A single tryptophan marks one end of the binding site on this target, a bAvd-like domain-containing protein from Chroococcales. The rest of the site is mostly helical, a stretch of leucines and isoleucines mixed with charged and polar side chains. The structures and binding effects described here are computed rather than measured, so they may be mistaken.

Target sequence: MLGNLIIKELYNLLDQLITAQYAKNKLSYLEPLNGRLQVMRYQTRLLFDFGLVSQKRYQYASQLINEIGRELGGWIKSQQGKKGQK

Starting design, a 91-residue minibinder: SEEILESIIDKIGELANDYFSIFAKAIKKAEEEEEEEEEEEEEEEELEELKEELKEQMKPFISKFKKALPNNPKVKKNIKEMEKFLKELDQ

Backbone model:
């Protein structure tokens, strides 16, 4: 059950990022993804709490999620900057 | 912006492979314990259903990932690894 939920979140993340690439209004696809990344952090924490992953693997997965979040944030700011520039 | 997308997709691939590895290992361990203890028929059926549900989610993800950056060498490497884990579940 938890594995299926994690894979569904991964699919949504990938699908929405690809959709955003081709969309005229990219922010509407990108901004909600911050919330989905939080869900994924929670799901990864559950894997650790249930004893399914070591602390090292938990930290690695968390690091990747954080890196995705930073780059997503950069993409969002870039789109906001385009609207604000004259 | 295309560079940002490529970087994110690469990290998604790394993350997915980490999760797939975790799930494949957990399933394998559960199957080994079943053989050793001769688990009840209901428990065997439940494990098989879990495997099928996992594969049903993995296949669409792998397909979508293949189409994301089809010529990127790192993406191709991630795909090869994903398919390995899927085969491990098929036995």
């Amino acid at each position: 059950m938890l594995g299926n939920l994690i894979i569904k979140e991964l699919y949504n993340l990938l699908d929405q990022l690809i959709t955003a690439q081709y969309a005229k209004n990219k922010l509407s696809y990108l901004e909600p993804l911050n919330g989905r990344l939080q869900v994924m952090r929670y799901q990864t924490r559950l894997l650790f709490d249930f004893g399914l992953v070591s602390q090292k693997r938990y930290q690695y997965a968390s690091q990747l999620i954080n890196e995705i979040g930073r780059e997503l944030g950069g993409w969002i700011k870039s789109q906001q900057g385009k609207k604000g520039q004259k | 912006s295309e560079e940002i997308l490529e970087s994110i997709i690469d990290k998604i691939g790394e993350l997915a492979n980490d999760y797939f590895s975790i799930f494949a290992k957990a399933i394998k361990k559960a199957e080994e314990e079943e053989e050793e203890e001769e688990e009840e028929e209901e428990e065997e059926e439940e494990l098989e259903e879990l495997k099928e549900e996992l594969k049903e989610q993995m296949k669409p993800f792998i397909s979508k990932f293949k189409k994301a950056l089809p010529n990127n060498p790192k993406v191709k490497k991630n795909i090869k690894e994903m398919e390995k884990f899927l085969k491990e579940l098929d036995q």

The binder's first helix runs from target W75 toward the target's N-terminus, while its second helix covers the strip from target N4 to I18. Every replacement is in the binder, and each candidate is compared with the running best, initially the starting design.

The first candidate combines F23Y and F61I. In the first helix, F23 rests on target G3, I6 and I7; in the second, F61 covers target L10, Y11 and L14. The pair is predicted to destabilize the complex severely. Y23 loses target I6, and I61 gives up both leucines while picking up I7. Reduced hydrophobic coverage is a likely cause, though either replacement could be responsible.

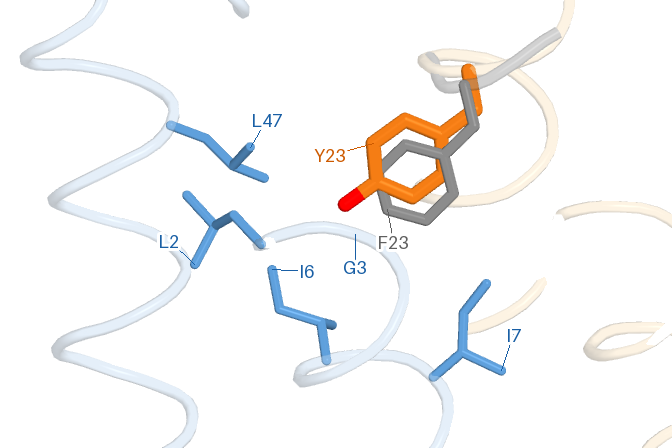
F23Y near target G3, I6, I7 and L47, with the old side chain gray, the new one orange and target residues blue. The close-ups each come from a single predicted structure, whose polar contacts are dashed; the text follows the consensus of the predictions, so the two can differ.

Next come E14D and L50E. E14 hydrogen-bonds to target Y60 and lies against L64, while L50 only grazes target M1. This candidate is predicted to stabilize the complex and becomes the running best, carrying both replacements forward. The shorter D14 keeps target L64 but loses the hydrogen bond, E50 remains peripheral, and binder F23 gains target L47. These contacts offer no clear explanation for the improvement.

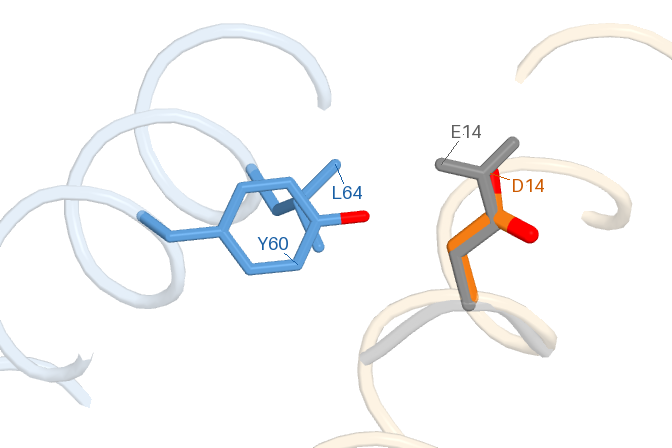
E14D beside target Y60 and L64.

A26I alters a first-helix residue with no lasting target contact, and F61E replaces the ring over target L10, Y11 and L14. A large destabilization is predicted, and the binder cannot be placed reliably. A carboxylate is costly to bury among leucines, which makes F61E the likelier culprit.

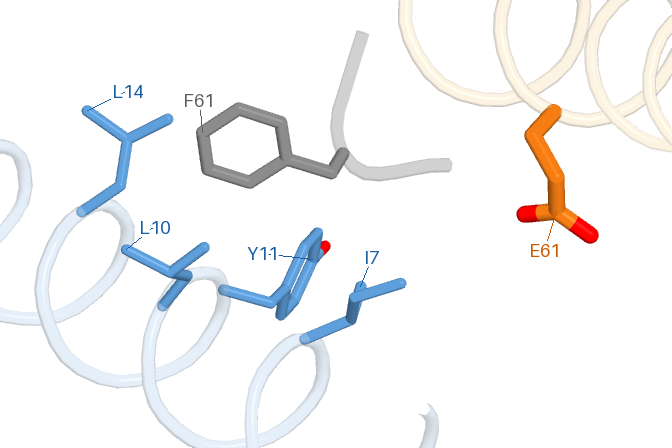
F61E laid onto the earlier design's pose, near target I7, L10, Y11 and L14.

Another candidate brings together I4Y, A16G, Y19P and K64R. I4 touches target W75, and A16 brushes target L10. Y19 contacts target I6, L10 and L47 and hydrogen-bonds to T44, while K64 lies along target Y11, L14 and I18 and forms a salt bridge with D15. The set is predicted to destabilize the complex greatly, again leaving no trustworthy binding arrangement. Glycine and proline both disfavor helices, so they may disrupt the first helix, in addition to the loss of the tyrosine's contacts.

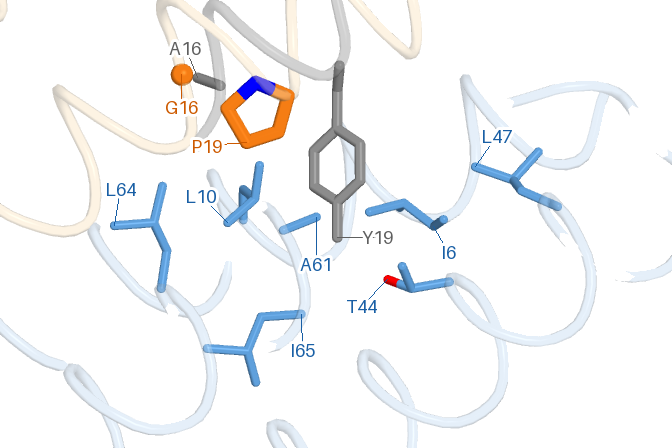
Y19P and A16G near target I6, L10, T44 and L47.

Now take L15F, F23W, L54V and A68V. L15 sits among target L10, A61, L64 and I65, and F23 covers target G3, I6, I7 and L47. In the second helix, L54 meets target I7 and A68 meets target I18. The predicted complex is far less stable. F15 reaches target I6 and M40, and V68 adds L14, but W23 loses I6 and L47 and V54 largely withdraws. Binder Y19 also loses target L10 and its hydrogen bond to T44, suggesting that the larger rings crowd it.

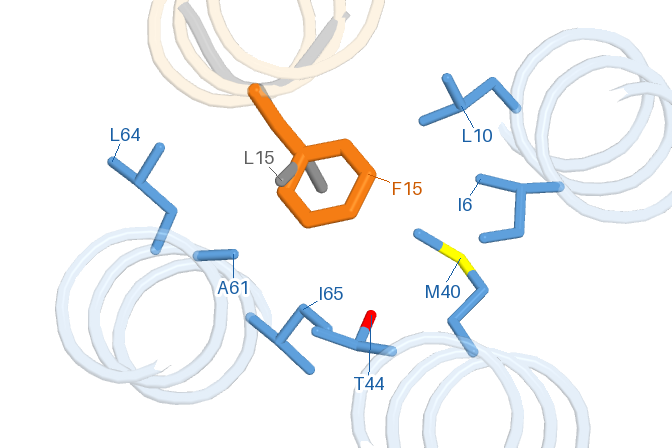
L15F among target I6, L10, M40, A61, L64 and I65.

L15F and L54V appear again, this time with L5M and Y19H. L5 touches target L17, Q21 and W75, while L15, Y19 and L54 start from the contacts just described. This combination is predicted to destabilize the complex. M5 adds target I18 and F15 adds M40, but V54 barely reaches the target and H19 retains only I6. The smaller, more polar histidine probably cannot match tyrosine's packing or its reach to target T44.

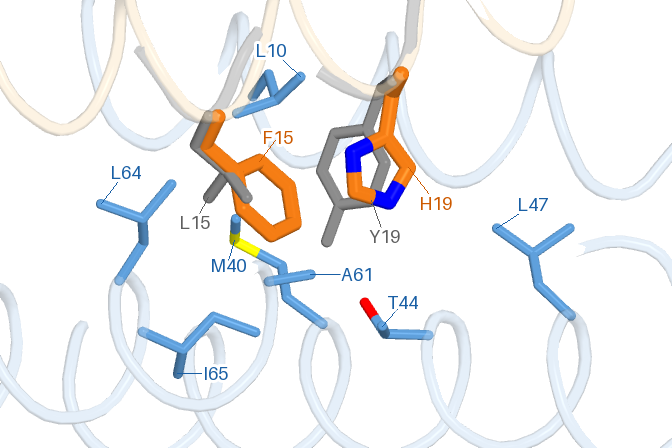
L15F and Y19H near target L10, M40, T44 and L47.

A16T and M58F enlarge two residues that only skim the target, at L10 and I7 respectively. Together they are predicted to destabilize the complex substantially. T16 stays marginal and F58 settles against target I7, but binder F20 loses that same isoleucine and binder F23 loses target I6. The new ring may displace its neighbors, and threonine's weaker helix preference could also contribute.

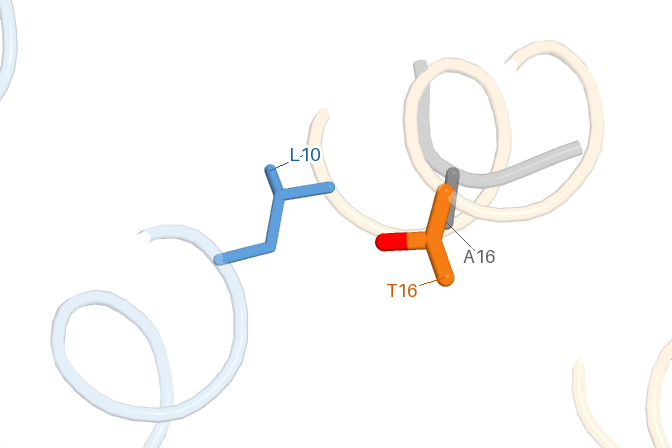
A16T next to target L10.

Y19L and F23A shrink the neighboring rings that share target I6 and L47. The prediction is a less stable complex. L19 keeps target I6 and L10 but loses L47 and the T44 hydrogen bond, while A23 merely brushes M1. Both side chains appear too short to fill this part of the site.

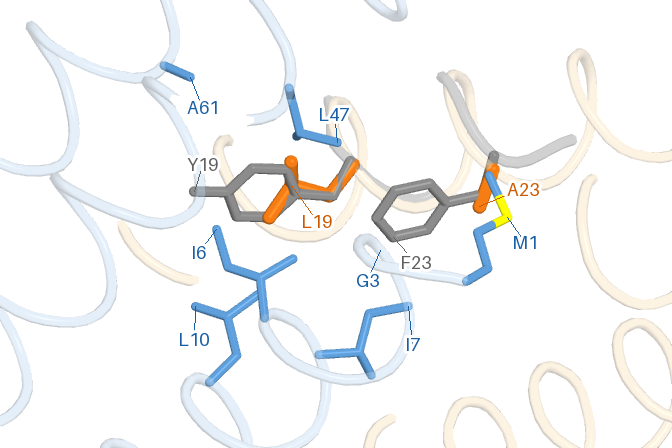
Y19L and F23A near target M1, G3, I6, I7, L10 and L47.

The following candidate carries K11H, F23Y, E53R and F61Y. K11 lies against target E67 and I68, E53 hydrogen-bonds to target N4, and the two phenylalanines occupy their hydrophobic patches. These replacements are predicted to destabilize the complex sharply. H11 gains a hydrogen bond to target E71, R53 touches N4 without one, and Y61 preserves the old contacts. Y23 lacks target I6, as before, and also L47. Its hydroxyl may suit this nonpolar spot poorly, but the candidate does not isolate it.

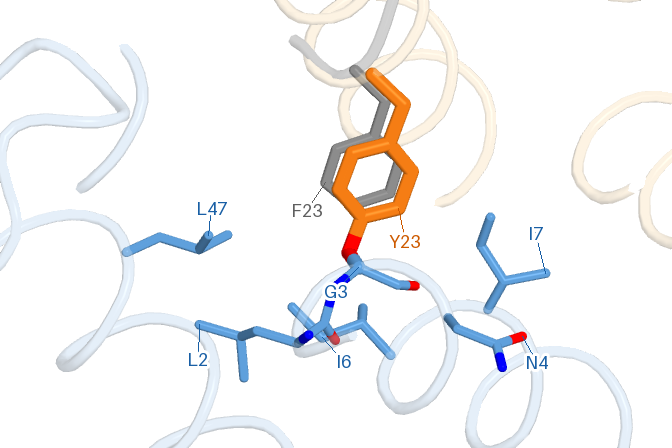
F23Y beside target G3, I6, I7 and L47.

L54M and K64R are conservative replacements of the leucine on target I7 and the lysine paired with target D15. Predicted stability is essentially unchanged, so neither is kept. M54 adds target G3, and R64 retains the salt bridge along with Y11, L14 and I18. Either long, positive side chain seems suitable here, so K64R probably did not drive the earlier result with Y19P.

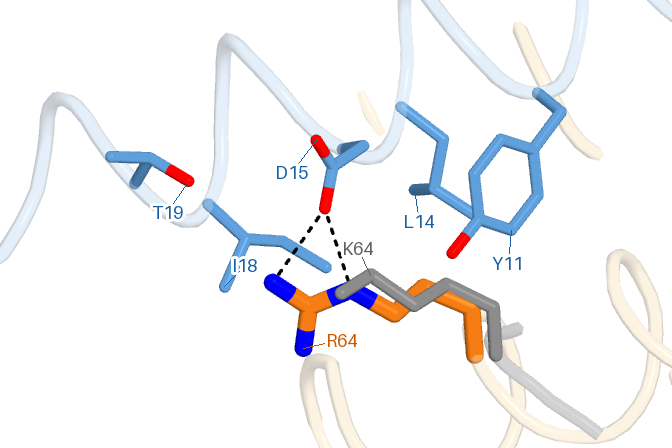
K64R near target Y11, L14, D15 and I18.

Then come I4V, F65Y, N78Q and F85Y. I4 contacts target W75 and F65 contacts target L14, whereas N78 and F85 are in the third helix, with no persistent target contact. The complex is predicted to be about as stable as before, and the running best stands. V4 touches target E71 and W75, Y65 keeps L14, and the third-helix residues remain uninvolved. The modest changes in side chain may explain this tolerance.

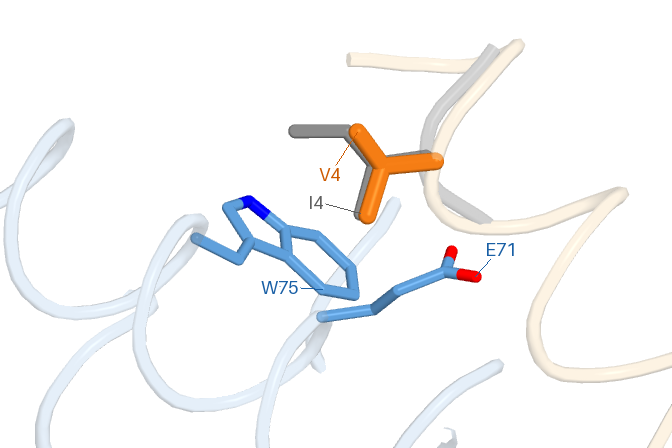
I4V beside target E71 and W75.

Consider L5F, A26E, Q57R and P60K. L5 lies on target L17, Q21 and W75, and A26 makes no regular contact. In the second helix, Q57 spans target N4, I7 and K8, and P60 just reaches target Y11. The group is predicted to stabilize the complex, and all four replacements enter the running best. F5 adds target I18, E26 reaches L52, and K60 lies against Y11, while binder R57 keeps the glutamine's partners. Broader coverage and removal of a proline from a helix are plausible reasons, although no single replacement can take the credit.

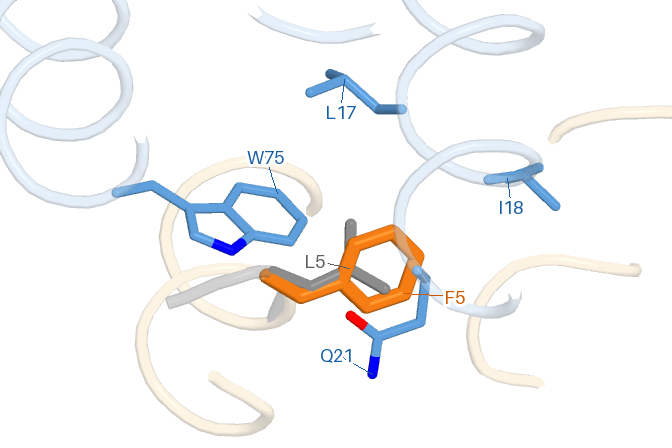
L5F among target L17, I18, Q21 and W75.

E2Y and F20W both sit in the first helix, where E2 now hydrogen-bonds to target Q21 and F20 rests on target I7. Destabilization is predicted for this pair. Y2 loses the hydrogen bond and hardly contacts target Q21, while W20 still meets only I7. The candidate seems to give up a polar interaction for bulk that finds no new partner.

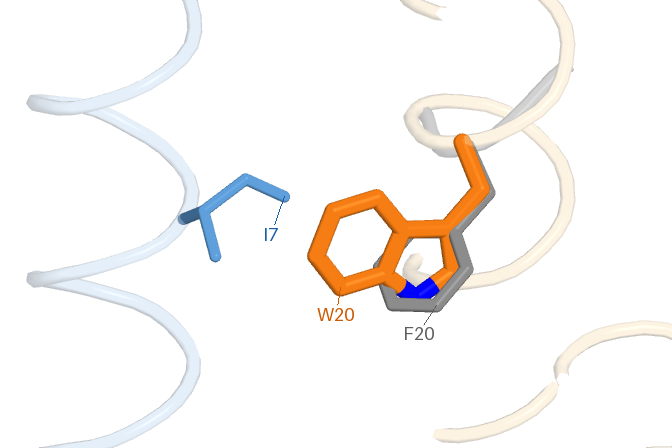
F20W against target I7.

With I9M and E53L, the affected residues are an isoleucine that now only grazes target L14 and the glutamate hydrogen-bonded to target N4. No appreciable change in stability is predicted, and both are left behind. M9 reaches target L14 and L17. L53 touches N4 without a hydrogen bond, but binder E50 takes up hydrogen bonding there, which may compensate.

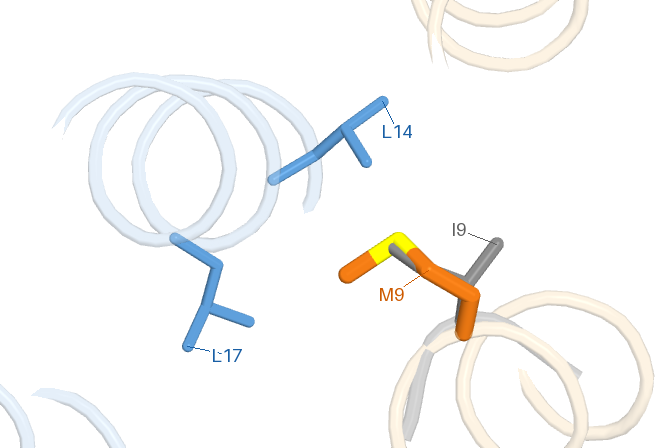
I9M near target L14 and L17.

E53L is also paired with I12V, which shortens a side chain lying on target L10 and L13. This candidate is predicted to leave stability roughly level and is not adopted. V12 shifts to target I68, binder L15 regains target L10 and I65, and L53 stays against N4. Neighboring hydrophobic residues apparently share the packing.

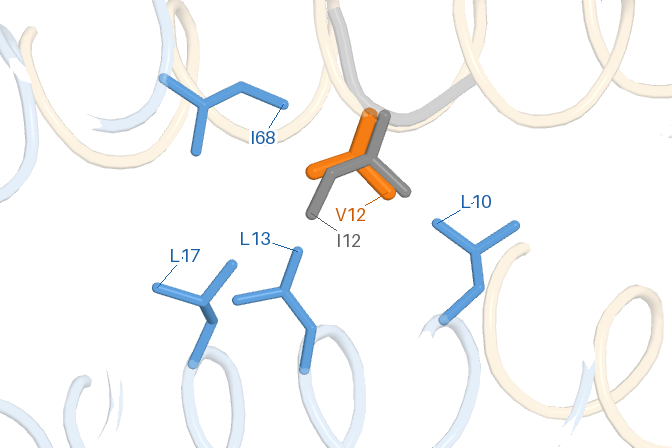
I12V near target L10, L13, L17 and I68.

F5L, R57Q and K60P restore starting residues, and F23L accompanies them. Beforehand, F5 covers target L17, I18, Q21 and W75, binder R57 spans target N4, I7 and K8, K60 meets target Y11, and F23 covers target G3, I6, I7 and L47. The candidate is predicted to destabilize the complex. L5 loses target I18, P60 recedes from Y11, and L23 loses I6 and L47, while Q57 keeps the same partners. This fits a benefit from the earlier replacements, but F23L could account for the decline too.

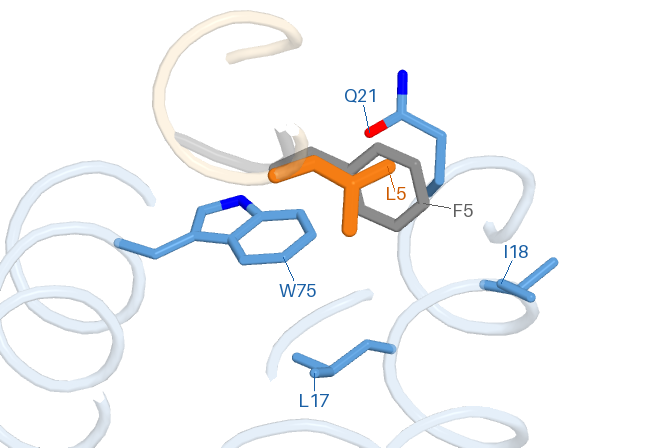
F5L near target L17, I18, Q21 and W75.

I22A trims the first-helix residue against target V53 and R57, while E53L again replaces the hydrogen-bond partner of target N4. The predicted effect on stability is negligible, so the running best is retained. A22 contacts target L47 instead, and binder E50 forms a backbone hydrogen bond with N4. The isoleucine's bulk appears dispensable in this combination.

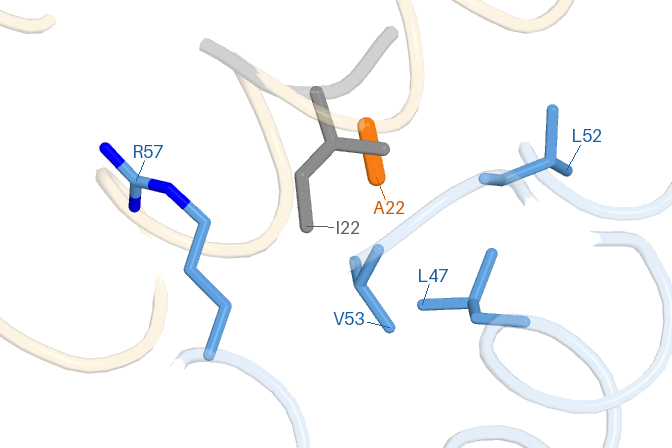
I22A near target L47, L52, V53 and R57.

The best design overall carries L5F, E14D, A26E, L50E, Q57R and P60K. It is predicted to form a more stable complex than the starting design, with a confidently modelled interface.

Final sequence: SEEIFESIIDKIGDLANDYFSIFAKEIKKAEEEEEEEEEEEEEEEELEEEKEELKERMKKFISKFKKALPNNPKVKKNIKEMEKFLKELDQ

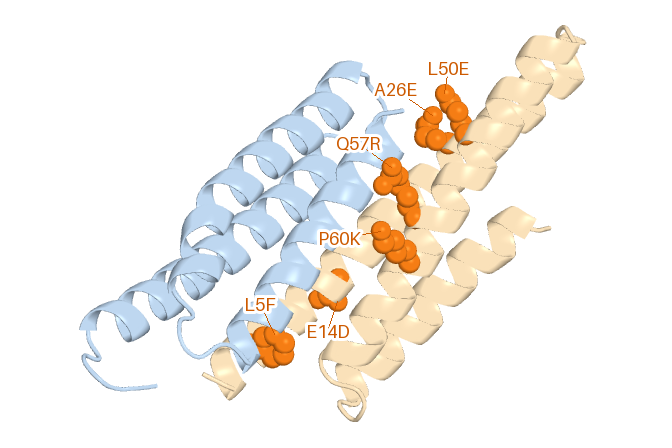
The whole final complex, with the target pale blue, the binder pale orange and side chains that differ from the start as orange spheres.

For this target, the predictions favor three aromatic anchors on the binder: Y19 against target I6, L10 and L47 with a hydrogen bond to T44, F23 over target G3, I6, I7 and L47, and F61 across target L10, Y11 and L14. Every candidate altering one of them is predicted to be less stable, although each also carries other replacements. Leucine at binder position 15 and alanine at 16 are the favored neighbors.

Around that core, the preferred design has F5 beside target W75 and I18, K60 on target Y11, and a long positive side chain at 64 for target D15. It also keeps salt bridges from binder K11 to target E71 and from binder D18 to target R57, though their individual value is not established. Binder positions 4, 9, 12, 22 and 65 tolerate the small or conservative nonpolar and aromatic alternatives seen in the neutral candidates, and 53 accepts leucine. The predictions argue against proline or glycine in the middle of the first helix, charge at 61, and bulkier rings at 15, 20, 23 or 58, where added size tends to come with lost contacts elsewhere.